Side-chain swaps in a minibinder against an Alistipes HU protein

The surface covered by this binder was a patch of methionines and phenylalanines, spread across helices and strands and rimmed with lysines and arginines. It belonged to an HU family DNA-binding protein from an uncultured Alistipes species. All structures and binding outcomes here were computed, and none was checked by experiment.

Target sequence: MKSVIENCIKPLKNDKTMTKDELATKVAQKCGLSHSDALRAIEGMMTVMSGAFSSGENIYLRGFGTFKIVLRQAKNGRDISRNQEVSIPEHHAVKFIPCSRLKERVRKSNRCQH

Starting binder sequence: MSDDEILGKFFLAGMTILLDLAEGEISKEEARESIESLSSAAKEELPDNPFAKEMVDNFTEGANEVIDDADS

Computed backbone of the complex, before any changes:
């Protein structure tokens, strides 16, 4: 279906956005899985991560970083439109904290360009 | 599509971009562009969810920390 969602998304972005299908292809290659098994694993990860965040669980990925649940205090925001004082209630948010080892890997990899 | 699913896709794709950067598969400039495009696309899918948009921005901040550190 060439007139489907893919055409509308791709031309609009002109970006290096990885789709779920492309992610599954990479995982399948790295893990020796079929594409369909990789897709199922990715969908499972999306569900598990979402569930963990909703329940206040942190996700620690050794060598990569931590998705940490933090409590944000309530505050009043300002809308640039000026007609609204926006009240942002106390809530949980997810913060990604990269570990130093990930940062070192990136530094070393980027430094390889002579 | 649920907002949780949109966030999950965003986090997984963002992690993949950072791993590709760490493996030397893409440059820091390519990673920065990809993270910005991913973040913008995710927020367009979350028009009425400021909390989800905040989560997108929080990840982007951490991702940019990794990318910016590559110049140090």
């Amino acid at each position: 279906m060439k007139s489907v969602i893919e055409n509308c998304i791709k031309p609009l972005k002109n970006d290096k956005t990885m789709t779920k299908d492309e992610l599954a292809t990479k995982v399948a290659q790295k893990c020796g899985l079929s594409h369909s098994d990789a897709l199922r694993a990715i969908e499972g990860m999306m569900t598990v991560m979402s569930g963990a965040f909703s329940s206040g669980e942190n996700i620690y990925l050794r060598g990569f970083g931590t998705f940490k649940i933090v409590l944000r205090q309530a505050k009043n925001g300002r809308d640039i439109s000026r007609n609204q004082e926006v009240s942002i209630p106390e809530h949980h948010a997810v913060k990604f904290i990269p570990c130093s080892r990930l940062k070192e890997r990136v530094r070393k990899s980027n430094r390889c360009q002579h | 599509m649920s907002d949780d699913e949109i966030l999950g896709k965003f986090f997984l794709a963002g992690m993949t971009i950072l791993l590709d950067l760490a493996e030397g598969e893409i440059s820091k400039e390519e990673a920065r562009e990809s993270i910005e495009s991913l973040s913008s696309a995710a927020k367009e899918e979350l028009p009425d969810n400021p909390f989800a948009k905040e989560m997108v921005d929080n990840f982007t901040e951490g991702a940019n920390e990794v990318i910016d550190d590559a110049d140090s």

The binder had 72 residues in three helices, with the first and third lying against the target. Each design was built on and compared with the best one so far, called the template. Swaps always refer to binder residues.

It seemed from the prediction that the first design, Leu21Phe + Glu33Gly, bound far less strongly than the template. Leu21, in the first helix, had rested on target Val106, while Glu33, in the second, had no lasting partner. The variant could not be placed with confidence. The ring may have crowded the site, or glycine may have weakened the helix.

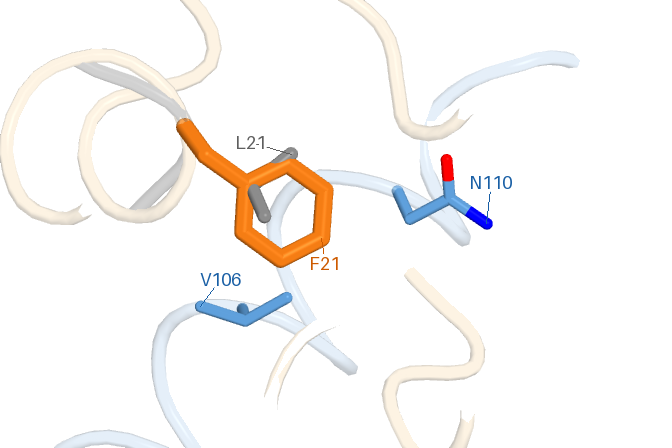
Leu21Phe, overlaid on the earlier pose near target Val106 and Asn110, with the old side chain gray, the new one orange and target residues blue. Only one of the repeated predictions is pictured each time, with dashes for its possible hydrogen bonds; the text counts only contacts that most of the models share.

Once Glu23Asp was made, the predicted interaction stayed about as it was. The shorter acid, at the end of the first helix, traded a salt bridge to target Lys30 for one to Arg105, plausibly an even exchange. The template was unchanged.

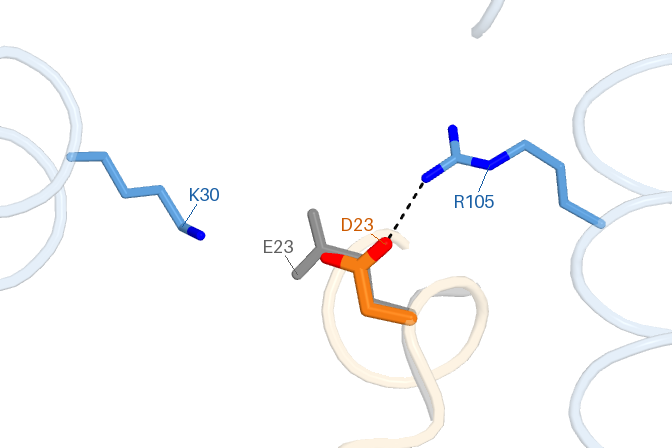
Glu23Asp with target Lys30 and Arg105.

Lys9Leu + Glu45Arg against the template gave the predicted advantage to the variant. In the first helix, Lys9 had leaned on target Met46, whereas leucine settled against Thr19 and Lys20. In the second, the arginine brushed target Thr17, where glutamate had made no stable contact. Removing a positive charge near the basic rim may have helped, though the swaps were not separated. Both entered the template.

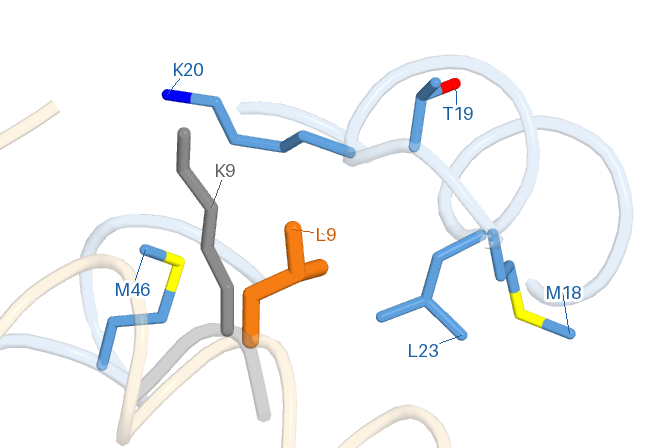
Lys9Leu with target Met18, Thr19, Lys20, Leu23 and Met46.

Engineered into this template, Glu30Arg roughly preserved modelled binding. Neither side chain at this second-helix position held on to the target, which may explain why reversing the charge mattered little. It was not kept.

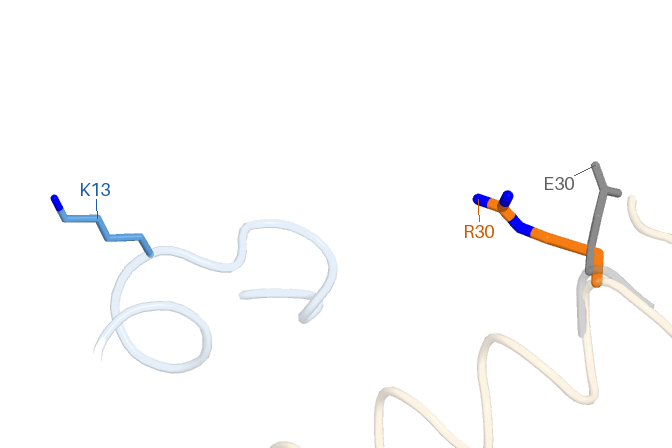
Glu30Arg with target Lys13.

The binder carrying Asp71Pro outperformed the template in predicted binding. Asp71, in the tail, had lacked a steady partner, but proline lay against target Arg107. The backbone of binder Leu21 also gained a hydrogen bond to target Ser109, and binder Glu30 paired with target Arg111. The rigid ring may have steadied the tail against the target, and it was carried forward.

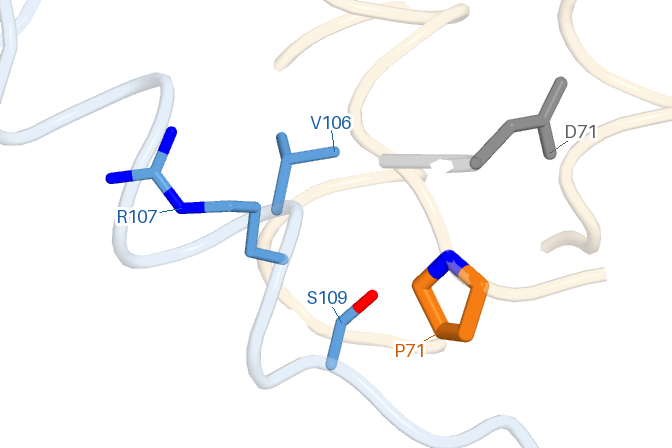
Asp71Pro, with the old binder overlaid on the new pose, near target Val106, Arg107 and Ser109.

The Ser27Glu + Ala70Val variant appeared to bind less strongly than the template in the model. Both positions lay in loops. Ser27 had grazed target Arg111, and glutamate grazed Asn110 instead. Ala70 had just reached target Val106, while valine pressed on Asn110. The salt bridge from binder Glu30 disappeared, but other contacts formed, leaving no clear explanation. The pair was dropped.

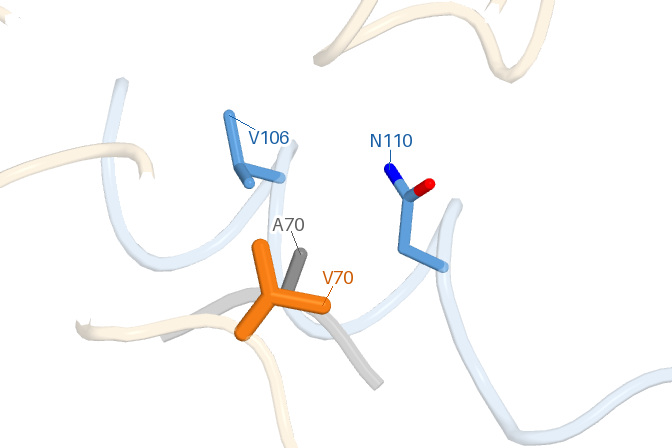
Ala70Val with target Val106 and Asn110.

With Met15Phe in place, the predicted interaction was badly undermined. Met15, midway along the first helix, had nestled against target Met49, Phe64 and Phe67. The ring kept those partners and added Leu61, but binder Leu12 lost target Met49 and binder Leu18 lost target Phe96. A rigid ring probably fitted less well than flexible methionine and pushed its neighbors away. Methionine stayed.

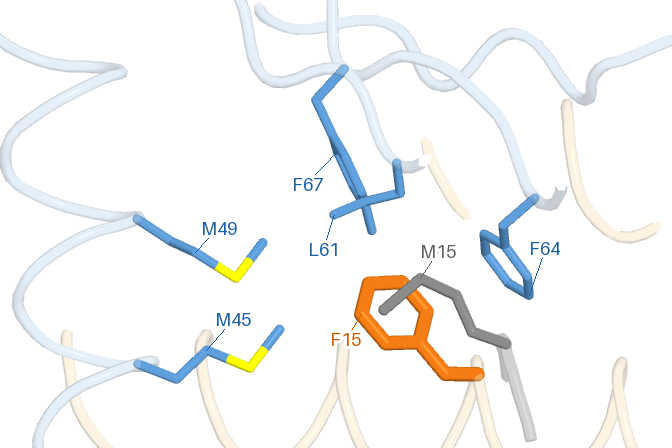
Met15Phe with target Met45, Met49, Leu61, Phe64 and Phe67.

Glu30Asp against the template was a predicted tie, and was not adopted. The shorter side chain gave up the salt bridge to target Arg111 and found no replacement, suggesting that this bridge contributed little.

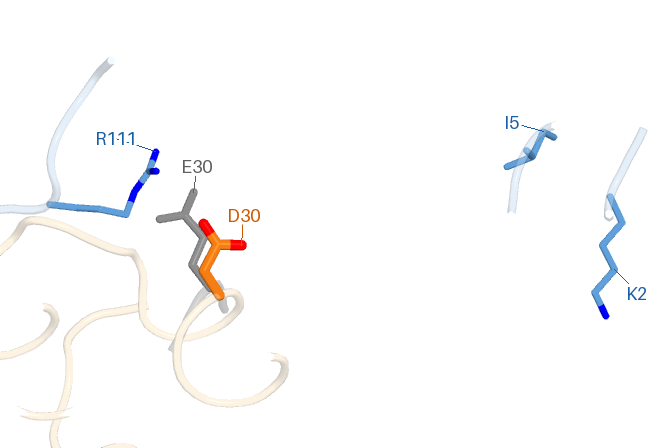
Glu30Asp with target Lys2, Ile5 and Arg111.

Introduced together, Leu21Ala + Ser37Ala + Asp69Ser loosened computed binding. Ala21 retained the contacts with target Val106 and Ser109, and position 37, in the second helix, still only skimmed target Lys16. At the end of the third helix, Ser69 kept target Lys103 but lost the packing and salt bridge with Arg107. Smaller side chains may have covered this edge less well. None was kept.

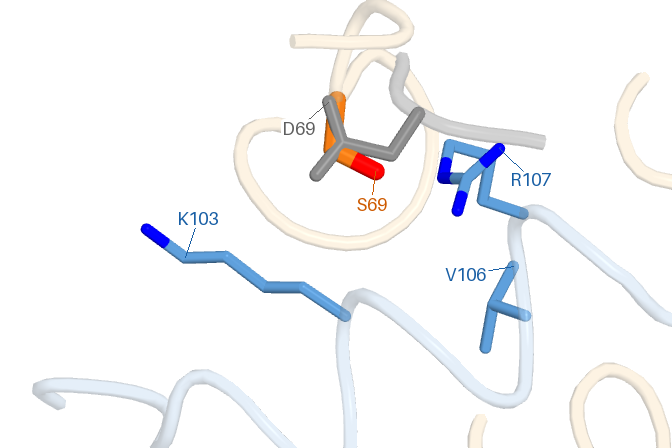
Asp69Ser with target Lys103, Val106 and Arg107.

The design bearing Glu5Asp + Phe11Tyr was predicted to outperform the template. Both swaps sat in the first helix. Asp5 lay on target Met46 as glutamate had, and Tyr11 kept target Met49, Phe53 and Phe67 while losing Val94. Binder Leu12 and Met15 also came away from target Met49, so the contacts did not account for the gain. Both swaps joined the template.

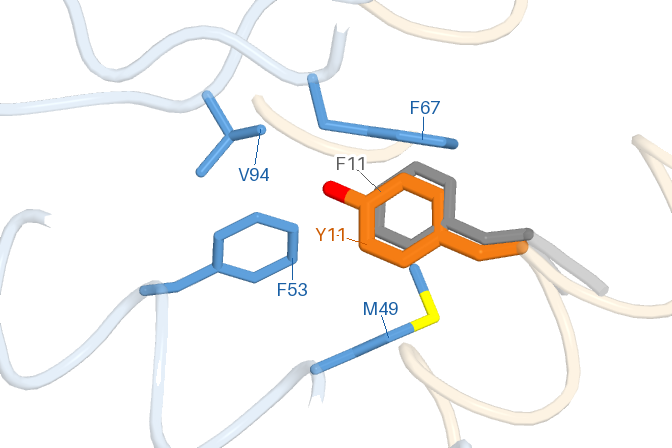
Phe11Tyr with target Met49, Phe53, Phe67 and Val94.

The Met15Tyr + Asp20Val variant seemed, by computation, to bind far less strongly than the template, and had no reliable pose. Met15 had touched target Phe64 and Phe67, and Asp20, further along the first helix, had paired with target Lys26. The result echoed the earlier ring at position 15, although removing the acid could also have contributed. Both were discarded.

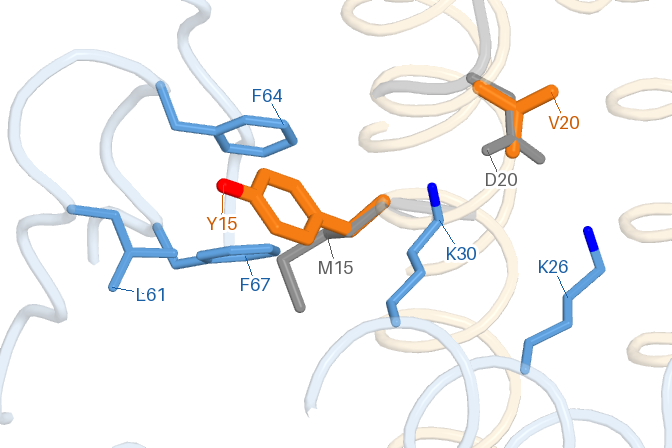
Met15Tyr + Asp20Val, overlaid on the earlier pose near target Lys26, Lys30, Leu61, Phe64 and Phe67.

Once Gly8Asp was made, the predicted interaction was severely weakened. Gly8, in the first helix, had been in faint contact with target Met46. The model offered no trustworthy placement for the variant, so the cause was unclear; in this template, a charged side chain may have been hard to accommodate there. The swap was set aside.

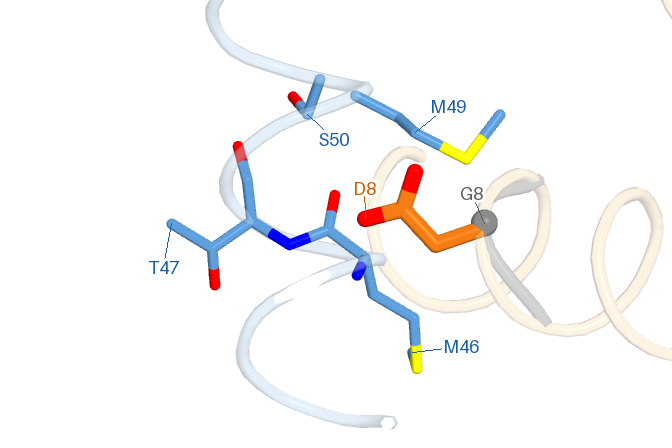
Gly8Asp, overlaid on the earlier pose near target Met46, Thr47, Met49 and Ser50.

Asn58Leu + Val66Trp against the template left a large predicted advantage with the template. In the third helix, Asn58 had hydrogen-bonded to the backbone of target Val94, whereas leucine only skimmed that strand and Arg72. Val66 had fitted against target Pro98, Leu102 and Val106. Tryptophan kept Pro98 but reached to Phe96 and Phe64, hydrogen-bonding to the latter's backbone. The binder shifted, perhaps to make room for the ring, and its Asp4 and Leu21 lost target Ser50 and Val106, respectively. Neither swap was retained.

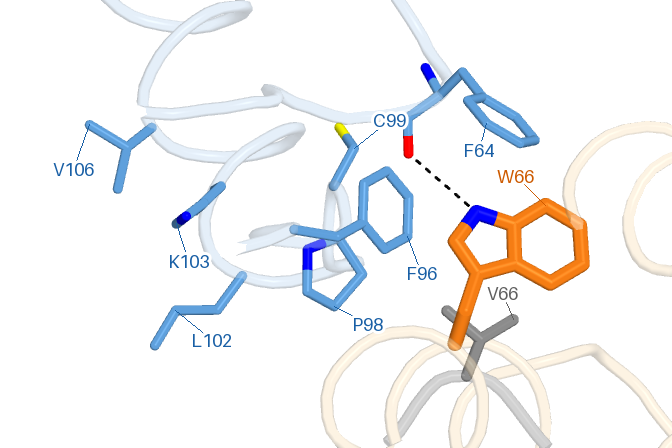
Val66Trp with target Phe64, Phe96, Pro98, Leu102 and Val106.

Built into the template, Tyr11Leu + Glu23Lys loosened modelled binding. Leucine scarcely reached target Met49, Phe53 and Phe67, on which the ring had rested. Lysine replaced the salt bridge to target Lys30 with a like charge close by. Thinner packing and repulsion were both plausible causes, and the template stood.

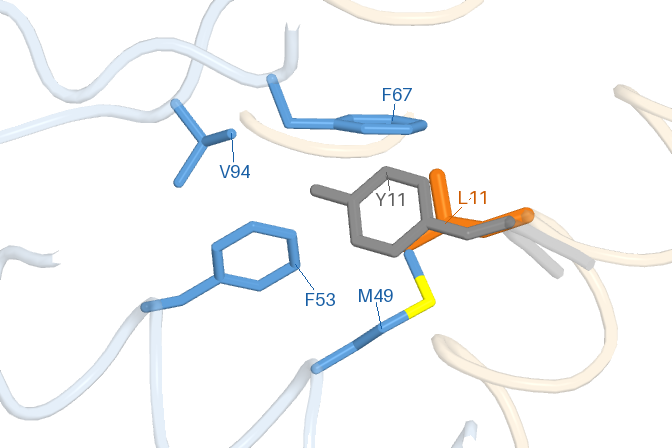
Tyr11Leu with target Met49, Phe53, Phe67 and Val94.

The binder carrying Glu33Asp + Asn58Val + Asp69Ser fell far short of the template in predicted binding. Position 33 still had no regular partner. Val58 exchanged the backbone hydrogen bond to target Val94 for packing on Lys95, and Ser69 touched target Lys103 in place of the bridge to Arg107. Valine, which is nonpolar and disfavored in helices, may have suited position 58 poorly, but its effect was not isolated. The design was dropped.

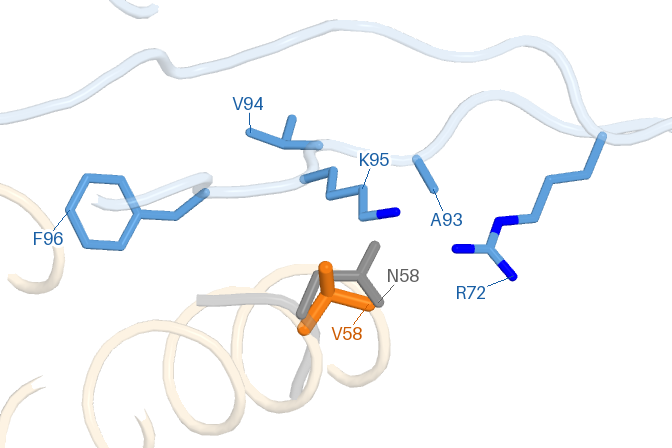
Asn58Val with target Arg72, Ala93, Val94, Lys95 and Phe96.

It seemed that the Ala41Ser variant bound about as strongly as the template in the model. Either small side chain sat against target Thr17 from the second helix, so the hydroxyl apparently added little. Alanine remained.

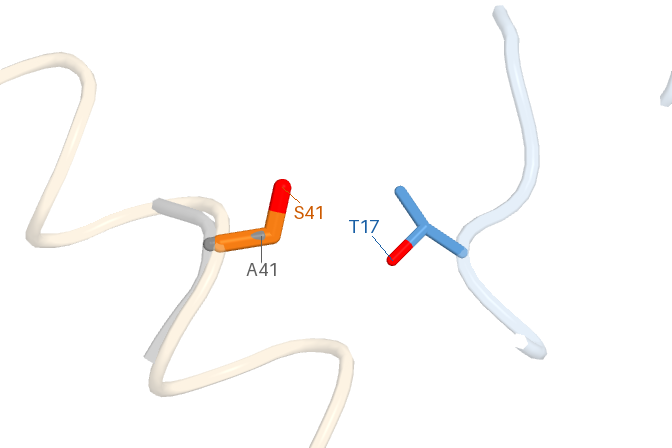
Ala41Ser with target Thr17.

Once Gly8Asp + Asn58Asp + Asp69Val were made, the predicted interaction was strengthened. Asp8 now lay on target Met46 and hydrogen-bonded to Ser50, which binder Asp4 released. Asp58 replaced the backbone hydrogen bond to target Val94 with a salt bridge to Arg72. Val69 gave up the bridge to target Arg107 but packed against Lys103, Val106 and Arg107. Since Gly8Asp alone had fared so badly, its effect appeared to depend on its companions, and no single swap could be credited. All three were kept.

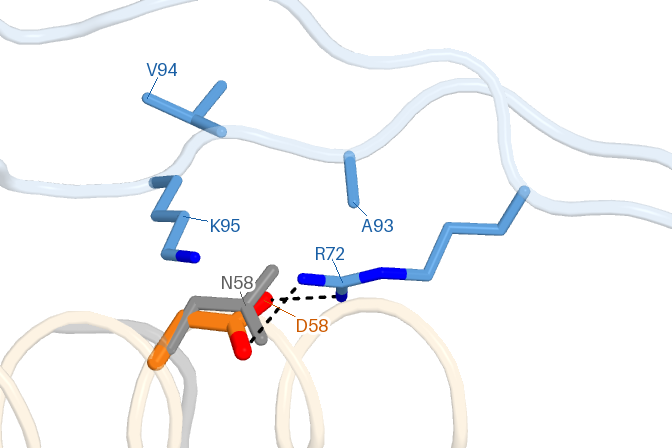
Asn58Asp with target Arg72, Ala93, Val94 and Lys95.

That design was the best overall, with a confidently modelled interface and far better predicted binding than the start. It carried Glu5Asp + Gly8Asp + Lys9Leu + Phe11Tyr + Glu45Arg + Asn58Asp + Asp69Val + Asp71Pro.

Final binder sequence: MSDDDILDLFYLAGMTILLDLAEGEISKEEARESIESLSSAAKERLPDNPFAKEMVDDFTEGANEVIDVAPS

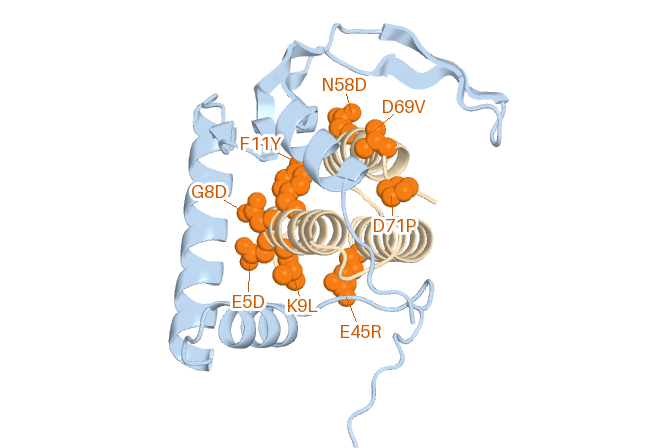
The final complex, with the target pale blue, the binder pale orange and side chains that differ from the start as orange spheres.

The predictions favored a closely fitted nonpolar center. That meant an aromatic ring at binder position 11 over target Met49, Phe53 and Phe67, flexible methionine at 15 against target Phe64 and Phe67, and modest aliphatic side chains at 21 and 66 beside target Val106. Binder Leu12, Leu18, Leu19, Phe51, Met55 and Phe59 completed this face but were never varied.

At the rim, the favored design placed binder acids at 20 near target Lys30, at 54 and 58 near target Arg72, and at 65 near target Lys103. It also laid Leu9 on target Thr19 and Lys20, and Val69 and Pro71 on target Arg107, so basic residues offered packing surface as well as charge. Binder positions 30 and 41 tolerated the swaps tried.

The predictions argued most directly against phenylalanine at binder position 15 and against aspartate at 8 on its own. On evidence from combined swaps only, they also disfavored large rings at 21 and 66, tyrosine at 15, leucine at 11, lysine at 23, nonpolar side chains at 58 and serine at 69.